Scientist: A tryptophan on a helix, with methionines on either side, marks this site on a NIPSNAP family containing protein from Pseudomonas.

The target sequence is: MAGLKTTLLAFHLMTFAGLFMPSLTAHASPVETTVPAKKQDAVYQLRIYEIFETNKAAFHERFRDHAMRIMTRYGFDIIALWETKTDQRTEFVYLIKWPDANVMRQGWEKLMADQEWSAIKAKSAAEHGAMVGEIQEKVMTLTDYSLIPTGLPRP

The starting minibinder, 64 residues long, is: QDEPPISDAEVAAMSLYDRARALSRLEYKERRQGSLSPAEEERYERLLRHLEETGQLSAYLAFK

The two are predicted to dock like this:
């Protein structure tokens, strides 16, 4: 018996976090109160999904026809998408370029709140079963000797 | 050295994206390794509880 069961069940534990140390903020703000925006290199987000041979056609249809356009709505700049097959499993892999980590976080939070996407995932799960297993993610910056990743020119 | 446990205040200071990412990584680790350490299980439970208490479970499912 491998792995964690689905763990989205309700909690019974009381949360207790009483923090009563009054830390009065210093009221001295210079005219320029922002920390200089951290100039960050572009970040690249690699997502690696376990997918299943029994229903991957439906997975690809959902990603191609729905996920990509909804993701574009929220600034996902998808560079490339791949399928790979190892001895253990089939994987779907895609790479997203973001201007910085803050934009990445905001884009994901908007996607996570999108009710059209949630409804599409629920409908496809009802029709085809679970289409995604494990998800791995790497958030990366280019090395100084890297070529700049670009997509193919669009017609 | 043992990592300190994450506190409820630290979880509350995270963004929704960072909470979802942290929870997903723990689910992946458990599937790969068959278990989590006690500190990791507490971290998992605190993250999941926060998402439930703030009404963000469906957002987490959409992240996955």
């Amino acid at each position: 018996m491998a792995g964690l069961k689905t763990t989205l069940l309700a909690f019974h534990l009381m949360t207790f976090a009483g923090l009563f140390m009054p830390s009065l903020t210093a009221h001295a703000s210079p005219v320029e109160t922002t920390v200089p925006a951290k100039k960050q290199d572009a970040v690249y987000q690699l997502r690696i999904y376990e997918i299943f041979e029994t229903n991957k056609a439906a997975f690809h249809e959902r990603f191609r026809d729905h996920a990509m356009r909804i993701m574009t709505r929220y600034g996902f700049d998808i560079i490339a998408l791949w399928e790979t097959k190892t001895d253990q499993r089939t994987e779907f892999v895609y790479l997203i370029k973001w201007p910085d980590a803050n934009v990445m976080r905001q884009g994901w939070e908007k996607l996570m709140a999108d009710q059209e996407w949630s409804a599409i995932k629920a409908k496809s799960a009802a029709e085809h079963g679970a289409m995604v297993g494990e998800i791995q993610e790497k958030v990366m910056t280019l090395t100084d000797y890297s070529l700049i990743p670009t997509g193919l020119p669009r017609p | 050295q043992d990592e300190p446990p994450i506190s409820d205040a630290e979880v509350a200071a995270m963004s929704l994206y960072d909470r979802a990412r942290a929870l997903s990584r723990l689910e992946y680790k458990e599937r790969r390794q068959g278990s989590l350490s006690p500190a990791e299980e507490e971290r998992y439970e605190r993250l999941l509880r926060h998402l439930e208490e703030t009404g963000q479970l469906s957002a987490y499912l959409a992240f996955k």

How do they meet?

Colleague: All structures and outcomes here are computed, with effects judged by comparing predicted interfaces rather than by measurement. Helices 2 and 4 of the binder lie against the target's W108 and M112, and helix 2 also reaches the target strand carrying E134 to E137. Every mutation is in the binder and is compared with the incumbent, the best design so far.

Scientist: Does Y to N at position 17 compromise recognition of the target?

Colleague: Yes, predicted recognition is compromised. Y17, on helix 2, rests against the target's M104, R105, W108 and E109 and hydrogen-bonds to its Q45 and E137. The mutant has no reliable placement, probably because asparagine is too small to cover that surface.

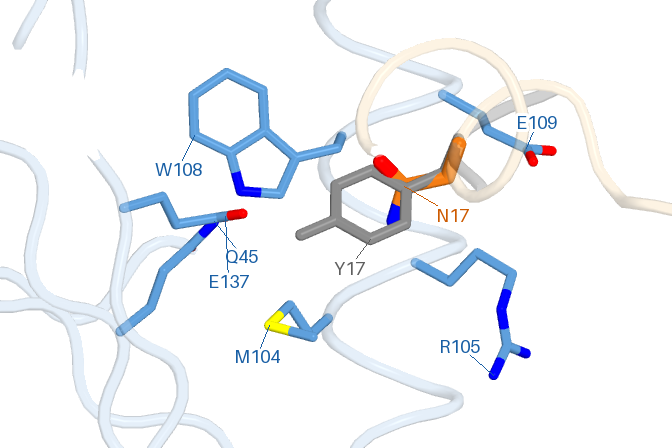
Y to N at position 17, overlaid on the earlier pose, with the old side chain gray, the new one orange and target residues including M104, W108 and E109 blue. Dashes in these pictures mark polar contacts in a single prediction; only those that persist from model to model count as bonds in the text.

Scientist: What is your best estimate for E to Q at position 42 with L to E at position 61: is binding strengthened, weakened or preserved?

Colleague: Strengthened, by this estimate, and the mutant becomes the incumbent. Position 42, on helix 3, makes no lasting target contact either way. Position 61, on helix 4, keeps its backbone hydrogen bond to the target's K121. Glutamate may suit that positive neighbor, but the contacts don't separate the two mutations.

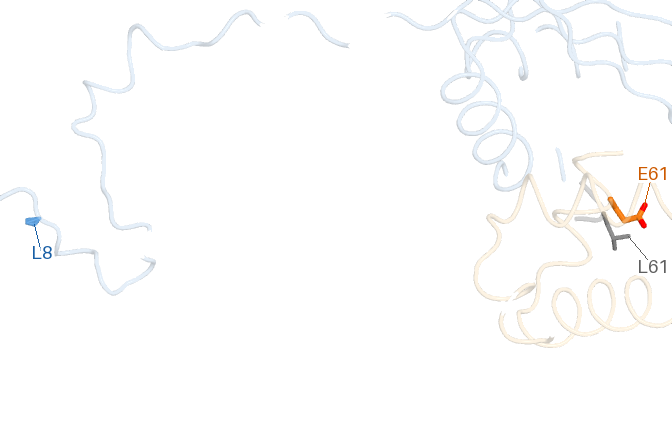
L to E at position 61, with the target's L8.

Scientist: Is the reversal, Q to E at position 42, a stronger or weaker binder than the incumbent?

Colleague: Neither; it is predicted to be about on par, so Q42 stays. Neither residue holds on to the target, although the pose shifts and the binder's Y17 loses its hydrogen bond to the target's Q45. This points to E61 as the source of the earlier gain.

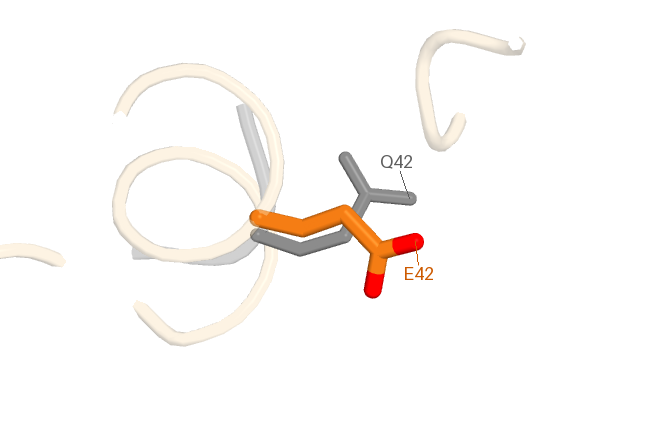
Q to E at position 42, with no target residue near enough to draw.

Scientist: How does E to R at position 61 change affinity?

Colleague: It probably lowers it, going by the prediction. The binder shifts, and the backbone hydrogen bond to the target's K121 dwindles to a glancing contact. Repulsion between arginine and lysine is a plausible cause. E61 stays.

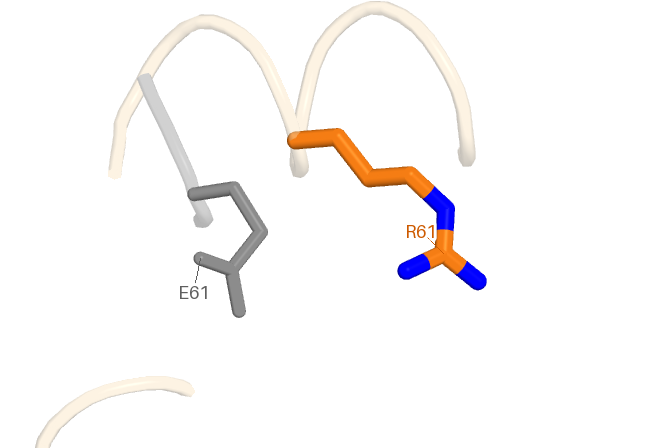
E to R at position 61, with no target residue near enough to draw.

Scientist: Would L to Y at position 16 with Y to Q at position 28 make a stronger or weaker candidate?

Colleague: Much weaker, it seems from the prediction. On the incumbent's helix 2, L16 lies against the target's E109 and M112, while Y28 covers the target's E134 and Q136 and hydrogen-bonds to the latter. The mutant cannot be placed with confidence, and this pair cannot say which mutation is responsible.

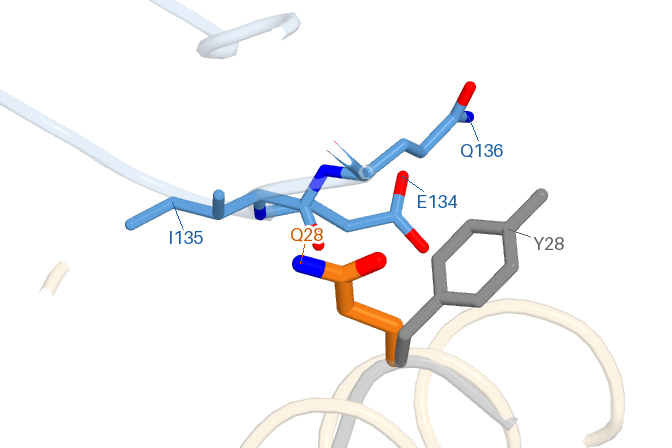
Y to Q at position 28, overlaid on the earlier pose, with the target's E134, I135 and Q136.

Scientist: Is S to I at position 15 deleterious to binding?

Colleague: Yes, it is predicted to be deleterious. S15, in the loop before helix 2, touches the target's R105 and hydrogen-bonds to its E109. Isoleucine keeps the first contact but has no hydroxyl for the second, which may explain the loss.

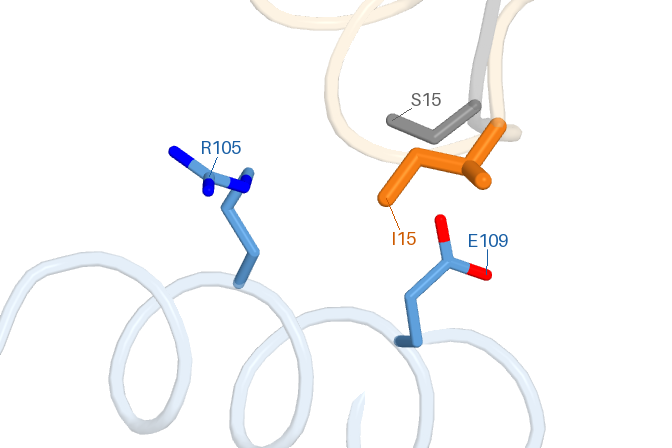
S to I at position 15, with the target's R105 and E109.

Scientist: Does Y to H at position 17 with A to W at position 59 compromise recognition?

Colleague: Yes, severely, as modelled, and no dependable pose emerges. Histidine may fill tyrosine's place beside the target's W108 poorly, and tryptophan may crowd the spot where the binder's small A59, on helix 4, meets the target's M112. Either or both could be responsible.

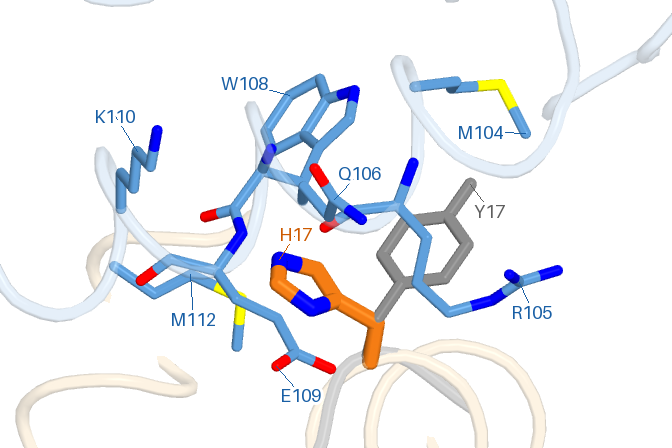
Y to H at position 17, overlaid on the earlier pose, with target residues including M104, R105, W108 and E109.

Scientist: Could you estimate whether S to Q at position 24 with E to R at position 41 strengthens, weakens or preserves binding?

Colleague: Strengthens, by this estimate, and both are carried forward. S24, on helix 2, only grazes the target's I135, whereas the longer glutamine rests on it and hydrogen-bonds to its backbone. Position 41, on helix 3, has no stable target contact before or after, so Q24 is the likelier contributor, though it isn't isolated. The gain comes even as the binder's Y17 loses its hydrogen bonds to the target's Q45 and E137.

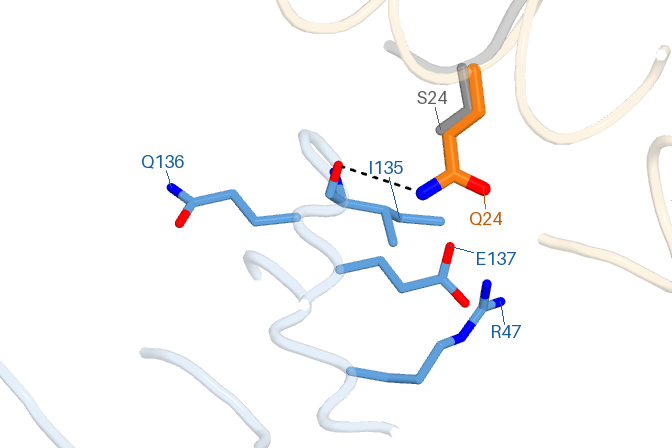
S to Q at position 24, with the target's R47, I135, Q136 and E137.

Scientist: Is the mutant with Q to V at position 24 and F to T at position 63 stronger or weaker than the incumbent?

Colleague: Far weaker, by prediction, with no trustworthy pose. Valine's side chain cannot hydrogen-bond to the target's I135, and threonine lacks the ring that F63, on helix 4, sets against the target's W108 and M112. Both losses could matter.

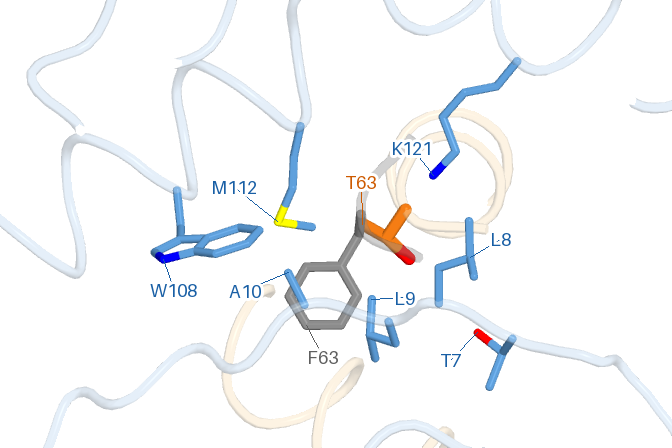
F to T at position 63, with target residues including W108, M112 and K121.

Scientist: How does E to L at position 61 with F to Y at position 63 change affinity?

Colleague: It is expected to lower it sharply. L61 keeps the backbone bond to the target's K121. Y63 still meets the target's W108 and M112 and now leans on its R47, bonding through the side chain instead of the backbone. Next door, the binder's K64 loses its backbone hydrogen bond to the target's Y49 and its contact with the target's I135, so the cost may partly lie in a disturbed chain end.

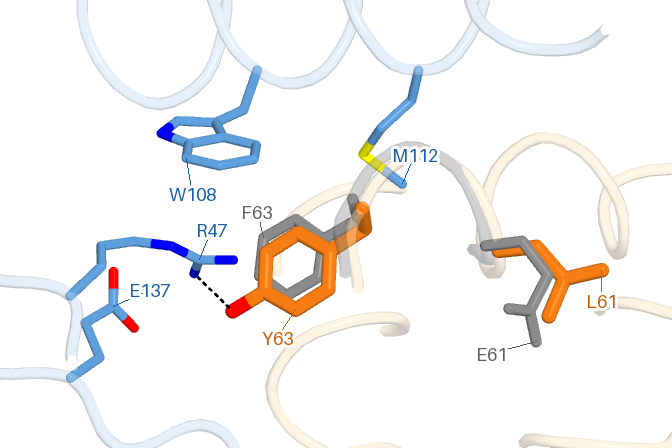
F to Y at position 63 and E to L at position 61, with the target's R47, W108, M112 and E137.

Scientist: Would Q to A at position 24 give a stronger or weaker candidate?

Colleague: Weaker, the prediction suggests. Alanine loses both the packing and the hydrogen bond at the target's I135. The binder's Y17 regains a bond to the target's E137, and its F63 settles against the target's R47, but these apparently don't compensate. That supports a role for glutamine's reach.

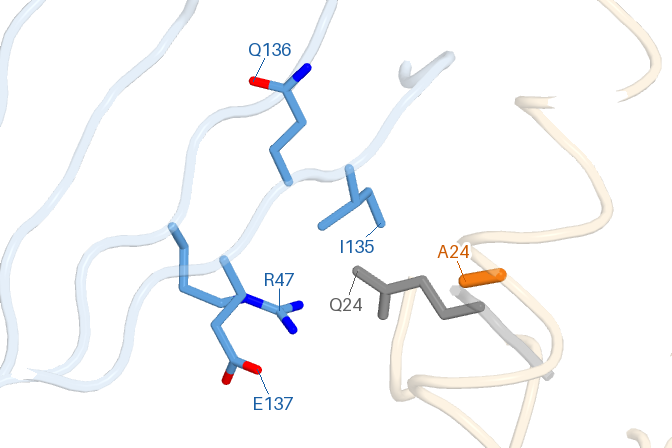
Q to A at position 24, with the target's R47, I135, Q136 and E137.

Scientist: Is L to Y at position 16 deleterious by itself?

Colleague: Yes, highly deleterious in the prediction. L16 sits against the target's M112 while its backbone bonds to the target's E109. With tyrosine no convincing pose appears, perhaps because the ring is too bulky. This mutation alone could account for the earlier loss when it is paired with Q28.

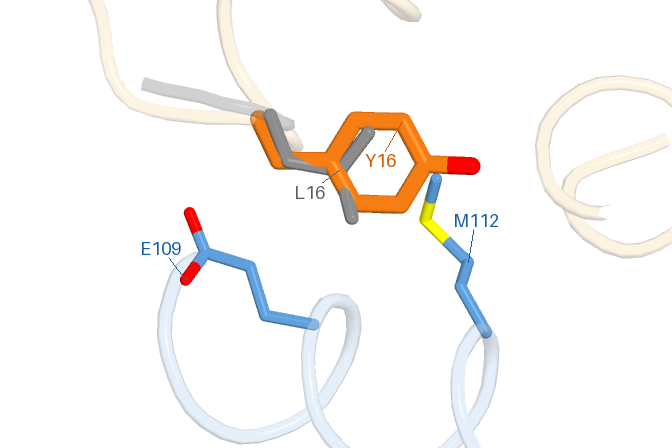
L to Y at position 16, with the target's E109 and M112.

Scientist: Does Y to N at position 17 with A to E at position 59 compromise recognition?

Colleague: Yes, predicted recognition suffers badly, and the binder's placement is uncertain. The mutant gives up the ring lying across the target's M104, R105, W108 and E109, and puts a charge where alanine meets the target's nonpolar M112. N17 is already unfavorable in the starting design, so the share of E59 is unknown.

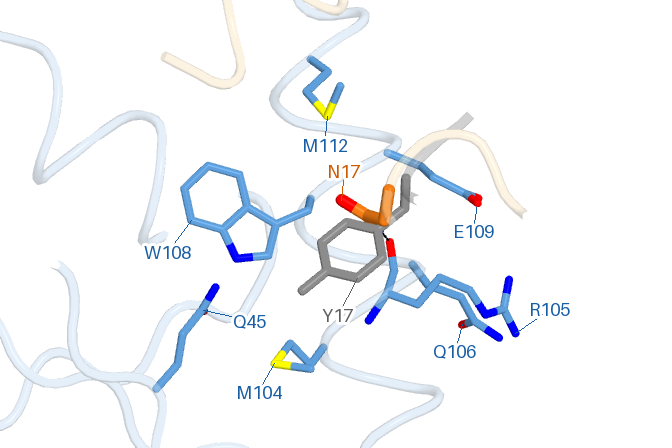
Y to N at position 17, with target residues including Q45, M104, W108 and E109.

Scientist: What is your estimate for F to Y at position 63 alone: does it strengthen, weaken or preserve binding?

Colleague: Weakens, by this estimate. Tyrosine keeps the packing against the target's W108 and M112 and the backbone bond to its R47, and even adds packing and another hydrogen bond with that arginine. The contacts don't explain the loss; taking the hydroxyl out of water may cost more than it returns.

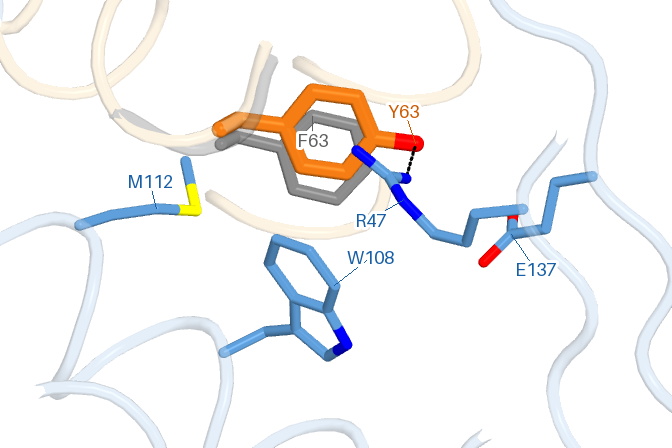
F to Y at position 63, with the target's R47, W108, M112 and E137.

Scientist: Is the mutant with S to D at position 15 and K to W at position 64 a stronger or weaker binder?

Colleague: Much weaker, as computed. In the incumbent, S15 only brushes the target's R105 and E109; aspartate forms a salt bridge with the first but sits near the like charge of the second. At the binder's end, W64 still rests on the target's I135, but its backbone bond moves from the target's Y49 to K121. The pose shifts: the binder's D18 also pairs with the target's R105, and its Y17 trades contacts with the target's E109 for bonds to Q45 and E137. Neither mutation can be singled out here.

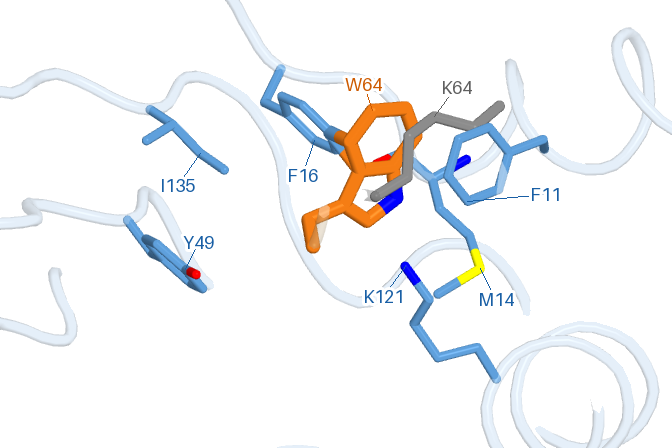
K to W at position 64, with the old binder overlaid on the new pose and target residues including Y49, K121 and I135.

Scientist: How does K to W at position 64 alone change affinity?

Colleague: It lowers predicted affinity greatly, even without D15. Tryptophan loses the backbone bond to the target's Y49 and only skims its K121, G133 and I135. As the binder shifts it gains hydrogen bonds elsewhere, but its Y28 and R31 stop resting on the target's Q136 and E134, respectively. The large ring may not fit where lysine does.

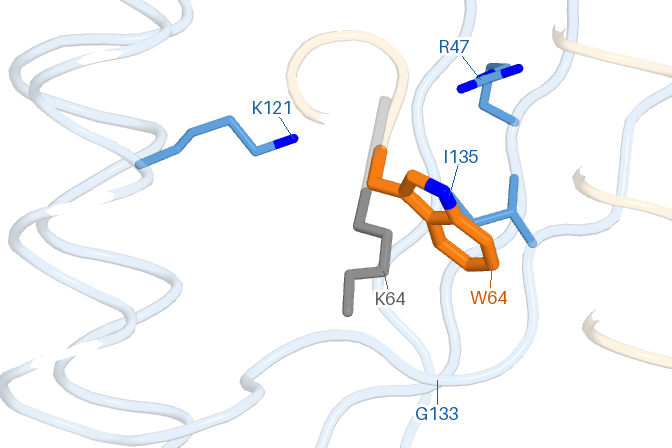
K to W at position 64, with the target's R47, K121, G133 and I135.

Scientist: Would K to I at position 64 be a stronger or weaker candidate?

Colleague: Far weaker, it seems from the modelling. Isoleucine keeps contact with the target's I135, but the backbone bond switches from the target's Y49 to K121, the pose shifts, and the binder's R31 leaves the target's E134. Bulk alone thus seems insufficient as an explanation; lysine's flexibility or charge may help seat the chain end.

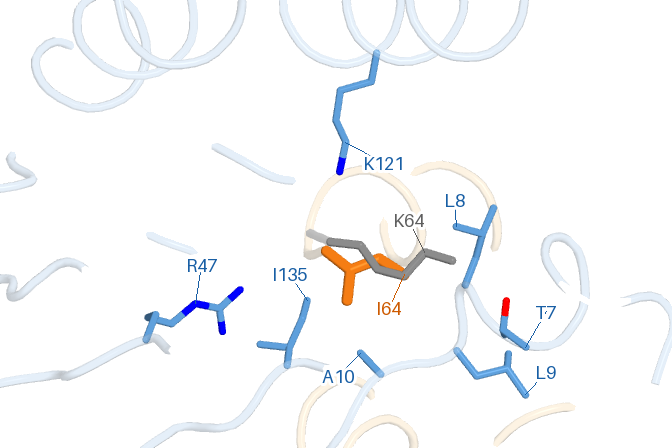
K to I at position 64, with target residues including R47, K121 and I135.

Scientist: Is Y to S at position 28 deleterious to binding?

Colleague: No, it is predicted to be advantageous, and it is kept. Serine gives up tyrosine's contacts with the target's Q136, but stays against its E134 and adds a hydrogen bond there. The binder's R31 now touches the target's G133, and its R32 the target's E134. Removing the ring may let this part of helix 2 settle closer to the strand.

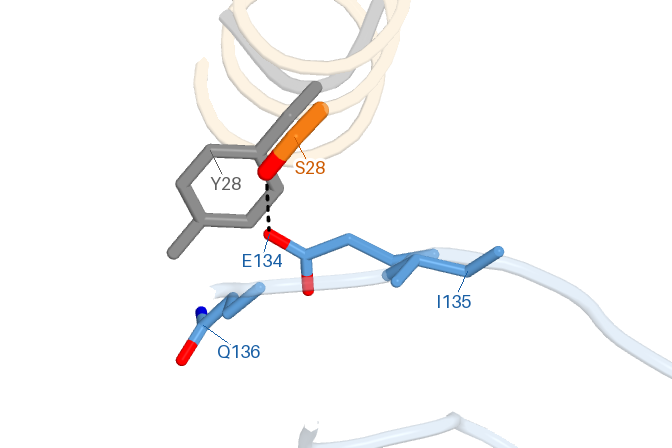
Y to S at position 28, with the target's E134, I135 and Q136.

Scientist: Which design is best overall?

Colleague: That mutant, which is predicted to bind far better than the start. It carries S to Q at position 24, Y to S at position 28, E to R at position 41, E to Q at position 42 and L to E at position 61.

Its sequence is: QDEPPISDAEVAAMSLYDRARALQRLESKERRQGSLSPAERQRYERLLRHLEETGQLSAYEAFK

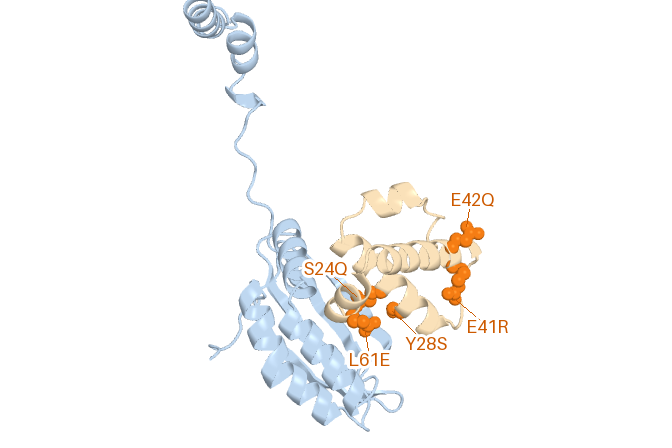
The whole final complex, with the target pale blue, the binder pale orange and side chains that differ from the start as orange spheres.

Scientist: So what does this target want from a binder?

Colleague: The predictions favor a closely fitted, largely nonpolar core over the target's W108 and M112, made of the binder's L16, Y17 and F63. The binder's small A59 adjoins it, though that position is never varied alone.

Along the target's strand they favor polar side chains: glutamine at binder position 24 to reach I135, and a small serine at 28 to bond with E134. The binder's R21 and R32, never varied, form salt bridges with the target's E137 and E134. Near the binder's end they favor glutamate at 61, beside the target's K121, and lysine at 64, with its backbone bonded to the target's Y49.

They disfavor isoleucine at binder position 15, a bulky tyrosine at 16, shrinking 17 or 24, arginine at 61, an added hydroxyl at 63 and a hydrophobic residue at 64. At this site, an extra contact does not by itself mean better predicted binding.